The target was a bacterial HicB-like antitoxin domain-containing protein, possibly a single domain of it: MAAKKIATQRYNIIYRPEPEGGFTVLVPSLPGCITWGKTLPEAKKMAIEAIRLYIETLQEAGEAAPQDAEVLASSVDVPVVSNKNNRKPALSHA

The starting design was a 65-residue minibinder: PPRSRIIYSSPDLRLAVDEDGNLTVASRSGELDDIRESLLRVIDELSPEDRRAVERFLRRTGMAQ

The predicted pose of the binder on its target:
Amino acid sequence: MAAKKIATQRYNIIYRPEPEGGFTVLVPSLPGCITWGKTLPEAKKMAIEAIRLYIETLQEAGEAAPQDAEVLASSVDVPVVSNKNNRKPALSHA
Amino acid sequence: PPRSRIIYSSPDLRLAVDEDGNLTVASRSGELDDIRESLLRVIDELSPEDRRAVERFLRRTGMAQ
Repeated sequence: MAAKKIATQRYNIIYRPEPEGGFTVLVPSLPGCITWGKTLPEAKKMAIEAIRLYIETLQEAGEAAPQDAEVLASSVDVPVVSNKNNRKPALSHA
Repeated sequence: PPRSRIIYSSPDLRLAVDEDGNLTVASRSGELDDIRESLLRVIDELSPEDRRAVERFLRRTGMAQ
């Protein structure tokens, strides 16, 4: 039985602002790890708990937790044919 | 003691709720549609209070419809 070792592991977090407020938290390297927080600081705290739960669930099943993958994020503008107003959230105008 | 309590656990899905009623989801599937279906299926097995936490989560994350 290997001794359980406490170590800090890094996981990238995606925050998705919701139209009615708050942030959905997604963890790209842990598919299916999901939570929500009212503010960014709260969402970060919820993310830590969600990741811990996910890893513990894997460990109970005898599986190794995935290591965080390097993530690069970017944005592109894509011209599309619009048939109706596809209004984006107003985060950039807040 | 953990800040969250587990309200549902199976090999494919684990749900926990904290003191403030916030839900955390650990699903074997990374597909949001699968997670949504799993939450809707489980909701009838939960206490009324835990059911409300799941319903609130579905609305907050845009998964209710």

All structures and binding effects were computed rather than measured.

The site centred on a target strand spanning Cys33 to Trp36 and a neighbouring helix. The binder's third strand ran alongside, with binder Leu23, Val25 and Ser27 making backbone hydrogen bonds to target Thr35, Ile34 and Gly32, respectively. The binder's sheet covered target Met46, Ala50, Leu53 and Tyr54, while its second helix lay against target Ile34 and Trp36. Each candidate was made by editing the parent sequence, meaning the best binder so far.

## Candidate 1: Ile35 to Leu

Predicted binding by the Ile35 to Leu variant trailed that of the parent sequence. In the binder's first helix, isoleucine had only grazed target Gly32 and Ile34, whereas leucine packed against Ile34. This closer contact did not explain the decline, and the edit was dropped.

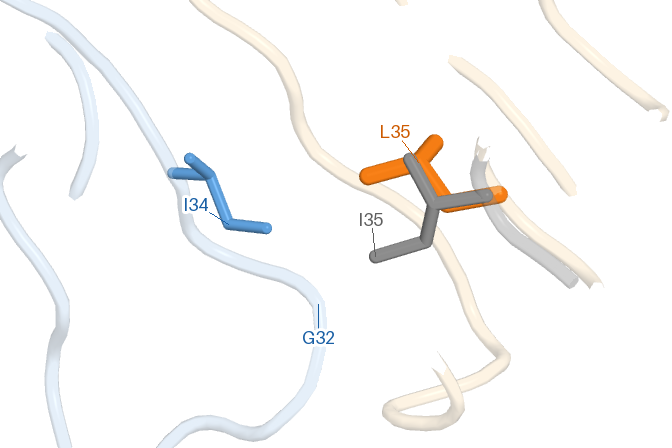
Binder Ile35 to Leu near target Gly32 and Ile34, with the old side chain gray, the new one orange and target residues blue. Throughout, dashed lines are the polar contacts of just the one model drawn; the discussion ignores those that don't recur across predictions.

## Candidate 2: Ser4 to Gly

The Ser4 to Gly variant was expected to bind more tightly than the parent sequence. Both residues, in the binder's opening loop, only brushed target Glu49. Glycine may have allowed a more comfortable backbone shape, though the contacts showed no cause. The edit was carried forward.

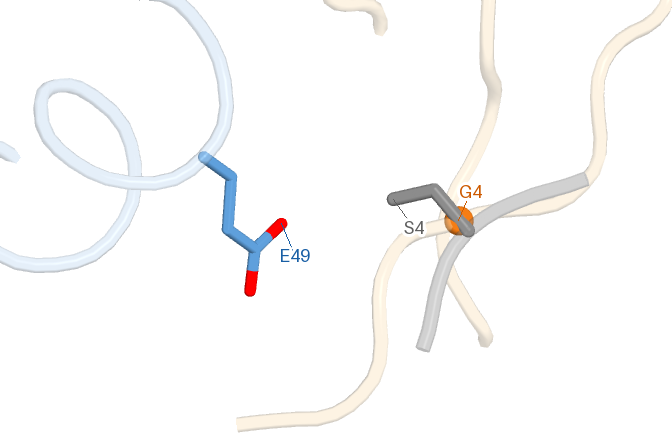
Binder Ser4 to Gly beside target Glu49.

## Candidate 3: Val25 to Ile, Arg60 to Ala

Modelling placed Val25 to Ile with Arg60 to Ala level with the parent sequence. Isoleucine preserved the third strand's backbone bond and packing with target Ile34, and alanine in the second helix still met target Trp36. Isoleucine shares valine's strand-friendly branching, which probably made it an easy substitute. Neither edit was kept.

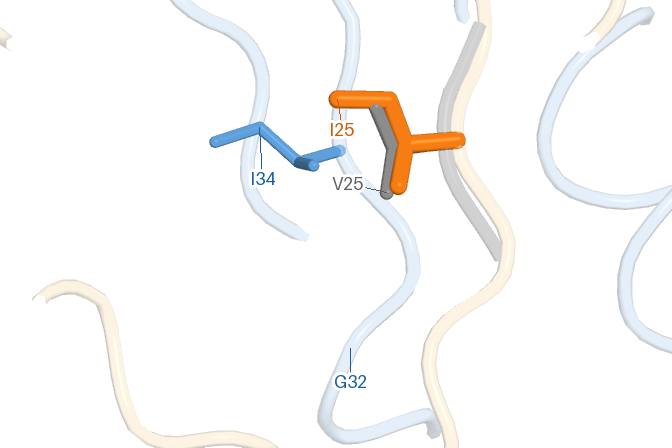
Binder Val25 to Ile with target Gly32 and Ile34.

## Candidate 4: Pro2 to Asn, Val25 to Met

With Pro2 to Asn and Val25 to Met, predicted binding fell far behind that of the parent sequence. Binder loop position 2 stayed at the fringe of target Glu49, and binder Arg3 gained a backbone hydrogen bond to that residue. Methionine retained valine's bond and packing with target Ile34. The contacts left the loss unexplained, and both edits were discarded.

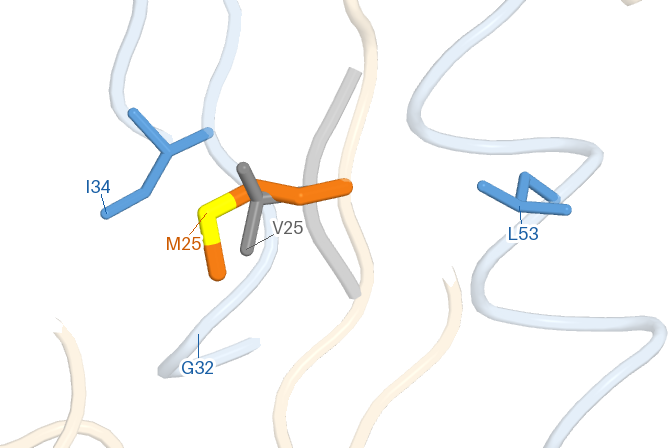
Binder Val25 to Met with target Gly32, Ile34 and Leu53.

## Candidate 5: Val25 to Lys, Arg28 to Lys

The variant carrying Val25 to Lys and Arg28 to Lys was expected to bind far less tightly than the parent sequence. Valine had rested on target Ile34, and the loop arginine had formed a salt bridge with target Glu63, but the variant could not be placed reliably. A charge beside nonpolar Ile34 was a plausible cause, though not isolated. The pair was dropped.

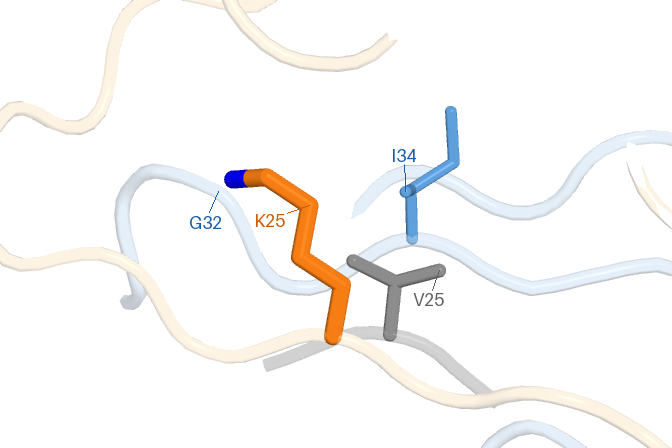
Binder Val25 to Lys with target Gly32 and Ile34.

## Candidate 6: Leu32 to His, Phe57 to Pro

Predictions put Leu32 to His with Phe57 to Pro far below the parent sequence. The first-helix leucine had skimmed target Arg16 and Ile34, while the second-helix phenylalanine had covered target Ile34, Thr35 and Trp36. No dependable bound arrangement emerged. Proline removed the aromatic ring and may have disrupted the helix, although histidine could also have contributed. Neither edit was retained.

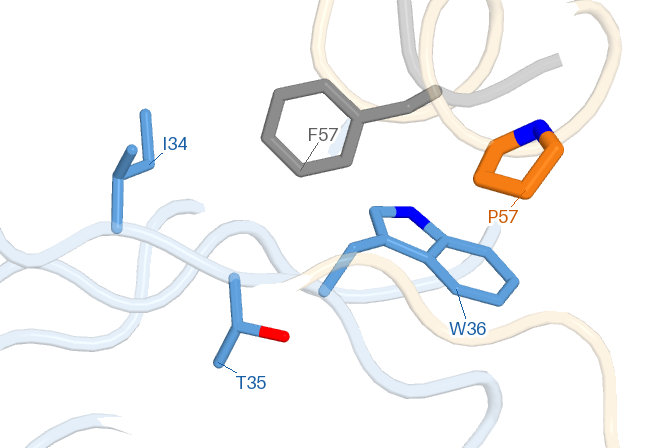
Binder Phe57 to Pro, laid onto the earlier design's pose, with target Ile34, Thr35 and Trp36.

## Candidate 7: Glu31 to Asp

Computed binding by the Glu31 to Asp variant resembled that of the parent sequence. Neither acid made lasting contact with the target from this binder loop, so shortening the side chain probably mattered little. Glutamate stayed.

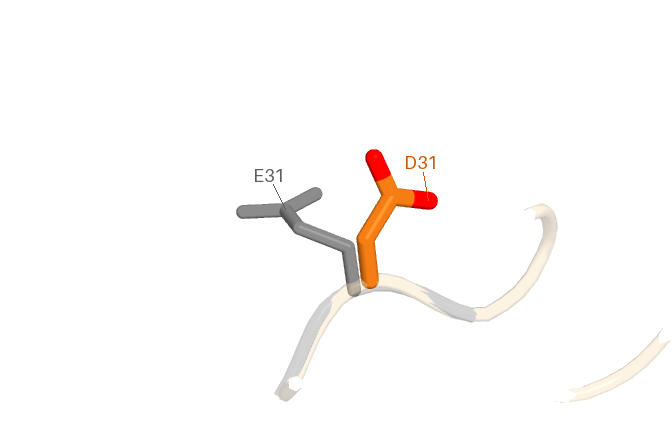
Binder Glu31 to Asp, with no target residue close enough to draw.

## Candidate 8: Thr24 to Ala, Met63 to Leu

The variant combining Thr24 to Ala and Met63 to Leu was predicted to bind more tightly than the parent sequence. On the third strand, threonine had packed against target Thr35 and Ala50, while alanine met only Ala50. Position 63, in the binder's tail, grazed target Ile34 before and after.

Binder Arg3 also gained packing with target Arg52, and binder Asp18 with target Met46. A smaller residue at 24 may have let the binder settle against the target helix, but neither edit was tested alone. Both were carried forward.

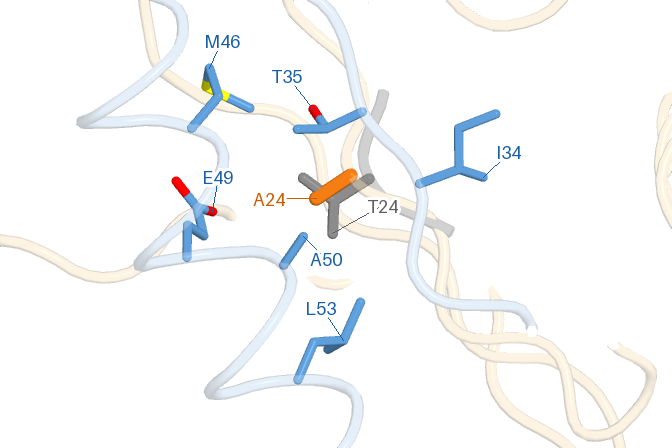
Binder Thr24 to Ala among target Thr35, Met46, Ala50 and Leu53.

## Candidate 9: Leu23 to Asp

Modelling ranked Leu23 to Asp far below the parent sequence. This strand position's backbone bond moved from target Thr35 to Trp36, and binder Asn22 gained contacts nearby. However, binder Ala16 lost its packing with target Leu53, binder Val25 its packing with target Ile34, and binder Gly4 a backbone bond it had by then formed to target Glu49. The charge seemingly shifted the sheet at the expense of nonpolar contact. Leucine stayed.

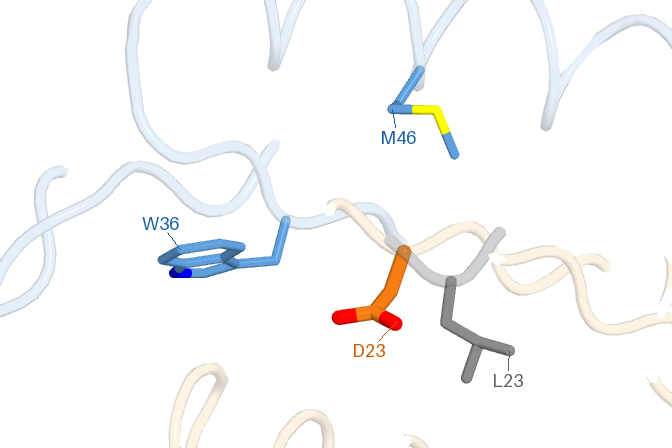
Binder Leu23 to Asp with target Trp36 and Met46.

## Candidate 10: Leu23 to Arg

Predicted binding by the Leu23 to Arg variant fell far short of that of the parent sequence. Leucine had bonded through its backbone to target Thr35, whereas the variant had no trustworthy placement. With both charges disfavored, leucine's nonpolar side chain seemed likely to help hold the strand in position. It was retained.

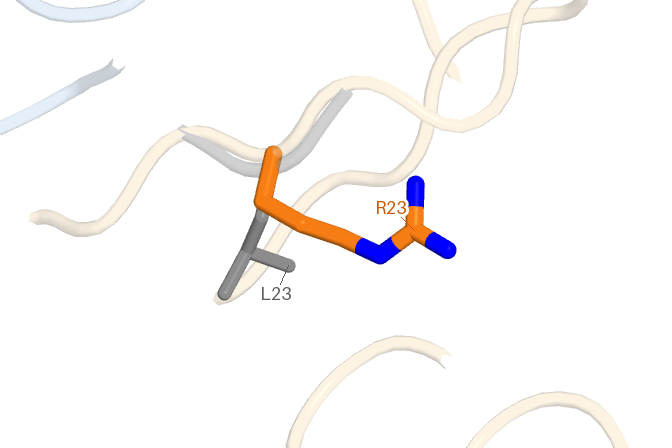
Binder Leu23 to Arg, with no target residue near enough to show.

## Candidate 11: Leu63 to Arg

The Leu63 to Arg variant was expected to bind less tightly than the parent sequence. The tail residue's faint contact moved from target Ile34 to target Glu18 and Pro19, with no salt bridge, and binder Gly4 lost its bond to target Glu49. A nonpolar residue perhaps seated the tail better. The edit was dropped.

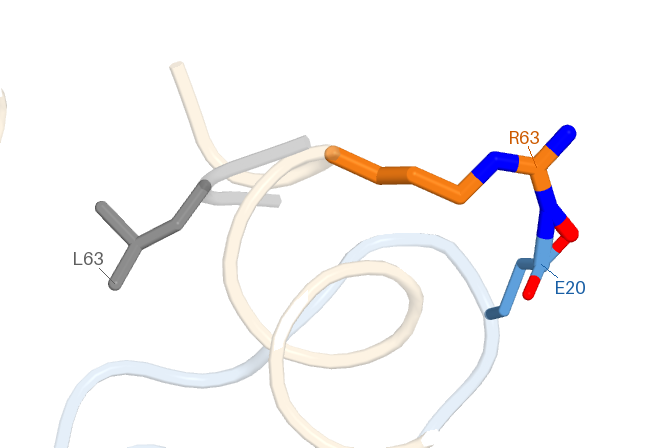
Binder Leu63 to Arg near target Glu20, with the old binder laid onto the new pose.

## Candidate 12: Phe57 to Ile

Predictions placed Phe57 to Ile far beneath the parent sequence. Phenylalanine had spanned target Ile34, Thr35 and Trp36, but isoleucine reached only Thr35. Binder Pro1 and Arg28 gained packing with target Ile48 and Leu58, respectively, while binder Arg3 lost its packing with target Arg52. Nonpolar character alone apparently could not replace the broad ring, and phenylalanine stayed.

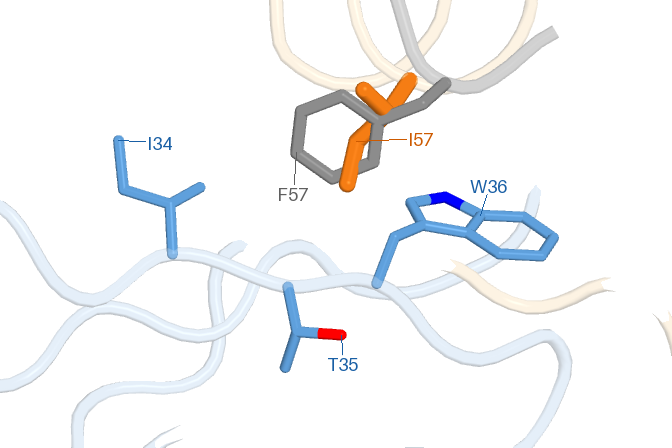
Binder Phe57 to Ile against target Ile34, Thr35 and Trp36.

## Candidate 13: Arg60 to Val

Modelled binding by the Arg60 to Val variant resembled that of the parent sequence. Valine lay against target Trp36, as arginine and alanine had, suggesting that this helix position needed neither length nor charge. The edit was not adopted.

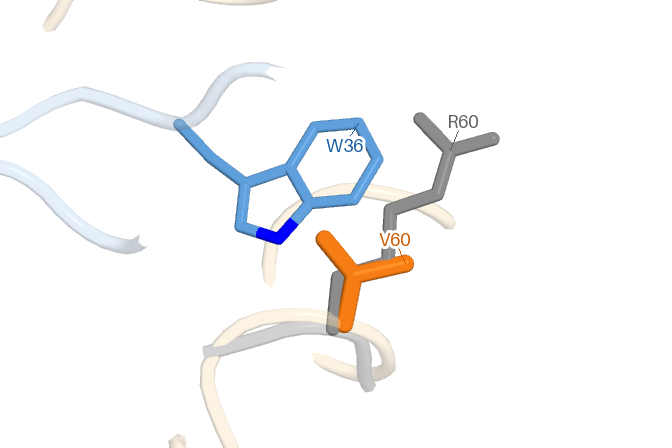
Binder Arg60 to Val beside target Trp36.

## Candidate 14: Ala24 to Tyr

The Ala24 to Tyr variant was predicted to bind far more weakly than the parent sequence. Tyrosine reached target Met46 and Glu49 as well as Ala50, but binder Arg3, Gly4 and Asp18 lost contacts with target Arg52, Glu49 and Met46, respectively. The bulky ring probably propped the binder away from the target helix. Alanine was kept.

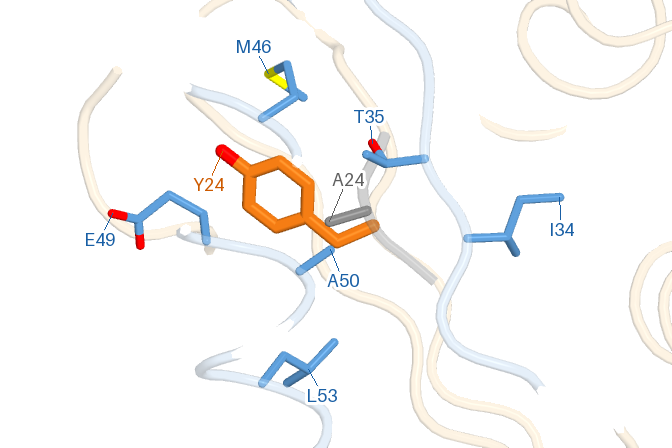
Binder Ala24 to Tyr among target Thr35, Met46, Glu49 and Ala50.

## Candidate 15: Arg28 to Gln, Gly30 to Ala

Modelling put Arg28 to Gln with Gly30 to Ala below the parent sequence. In the loop after the third strand, glutamine gave up the salt bridge to target Glu63 and only skimmed target Thr57 and Leu58. Alanine packed against target Pro31, which glycine had merely brushed, and binder Arg14 gained packing with target Thr57. The lost bridge or reduced loop flexibility could have been responsible. Both edits were dropped.

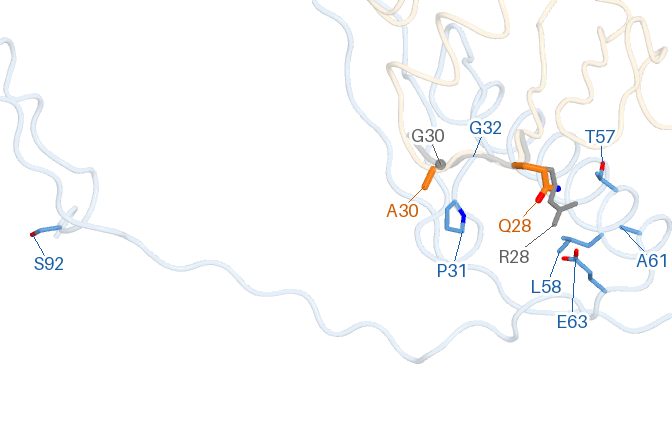
Binder Arg28 to Gln and Gly30 to Ala near target Pro31, Gly32, Thr57, Leu58 and Glu63.

## Candidate 16: Arg14 to Lys, Arg28 to Leu

With Arg14 to Lys and Arg28 to Leu, predicted binding roughly matched that of the parent sequence. On the second strand, lysine kept contact with target Leu53 and Glu60 and added Thr57, but lost the salt bridge to target Glu56. Leucine exchanged the bridge to target Glu63 for packing against target Tyr54, Thr57 and Leu58. Binder Arg3 and Gly4 also lost contacts. The new packing may have offset these losses, but neither edit was kept.

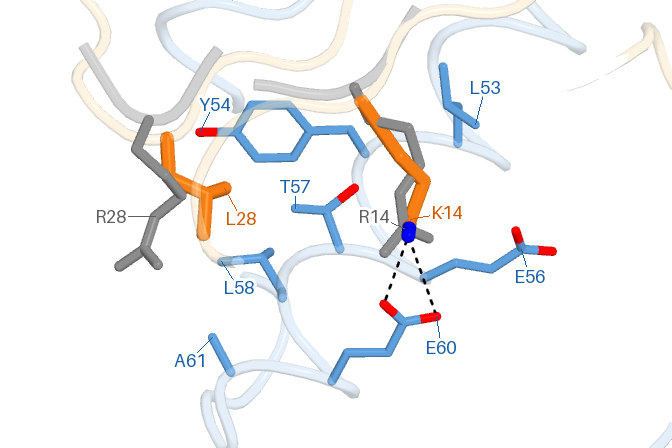
Binder Arg14 to Lys and Arg28 to Leu along target Leu53, Tyr54, Glu56, Thr57, Leu58 and Glu60.

## Final design

The best design overall was candidate 8: PPRGRIIYSSPDLRLAVDEDGNLAVASRSGELDDIRESLLRVIDELSPEDRRAVERFLRRTGLAQ

It carried Ser4 to Gly, Thr24 to Ala and Met63 to Leu. Its predicted binding was far better than the starting design's, and its interface was modelled with confidence.

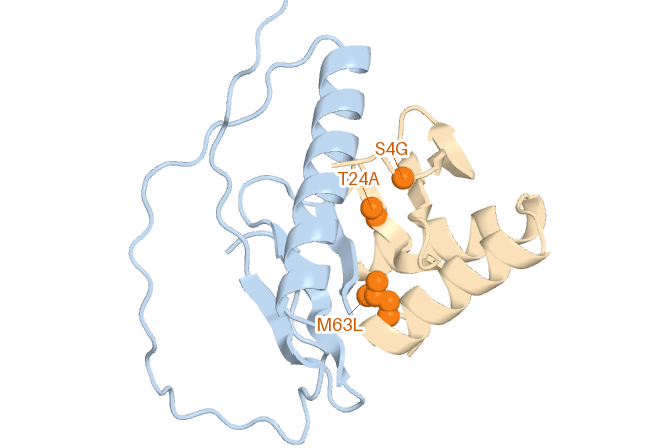
The final complex, with the target pale blue, the binder pale orange and side chains that differ from the start as orange spheres.

## What the target wanted

The predictions favored a binder strand, positions 23 to 27, hydrogen-bonded along target Gly32 to Thr35. Its preferred side chains were nonpolar leucine at 23, a small residue at 24 facing target Ala50, and valine or isoleucine at 25 against target Ile34. Binder Ile6, Ala16 and Ala26 covered target Leu53, though none was varied. Beyond the sheet, the predictions favored an aromatic ring at binder position 57 across target Ile34 to Trp36, glycine at 4 and a nonpolar residue at 63.

Binder positions 31 and 60 tolerated the substitutions tried. Binder Arg14 and Arg28 paired with the target's acidic Glu56, Glu60 and Glu63, although nonpolar packing appeared a workable alternative at 28.

The predictions argued against charge at binder position 23, bulk at 24, leucine at 35, loss of the ring at 57 and arginine at 63. Methionine and lysine at 25 were also suspect, on the weaker evidence of paired edits.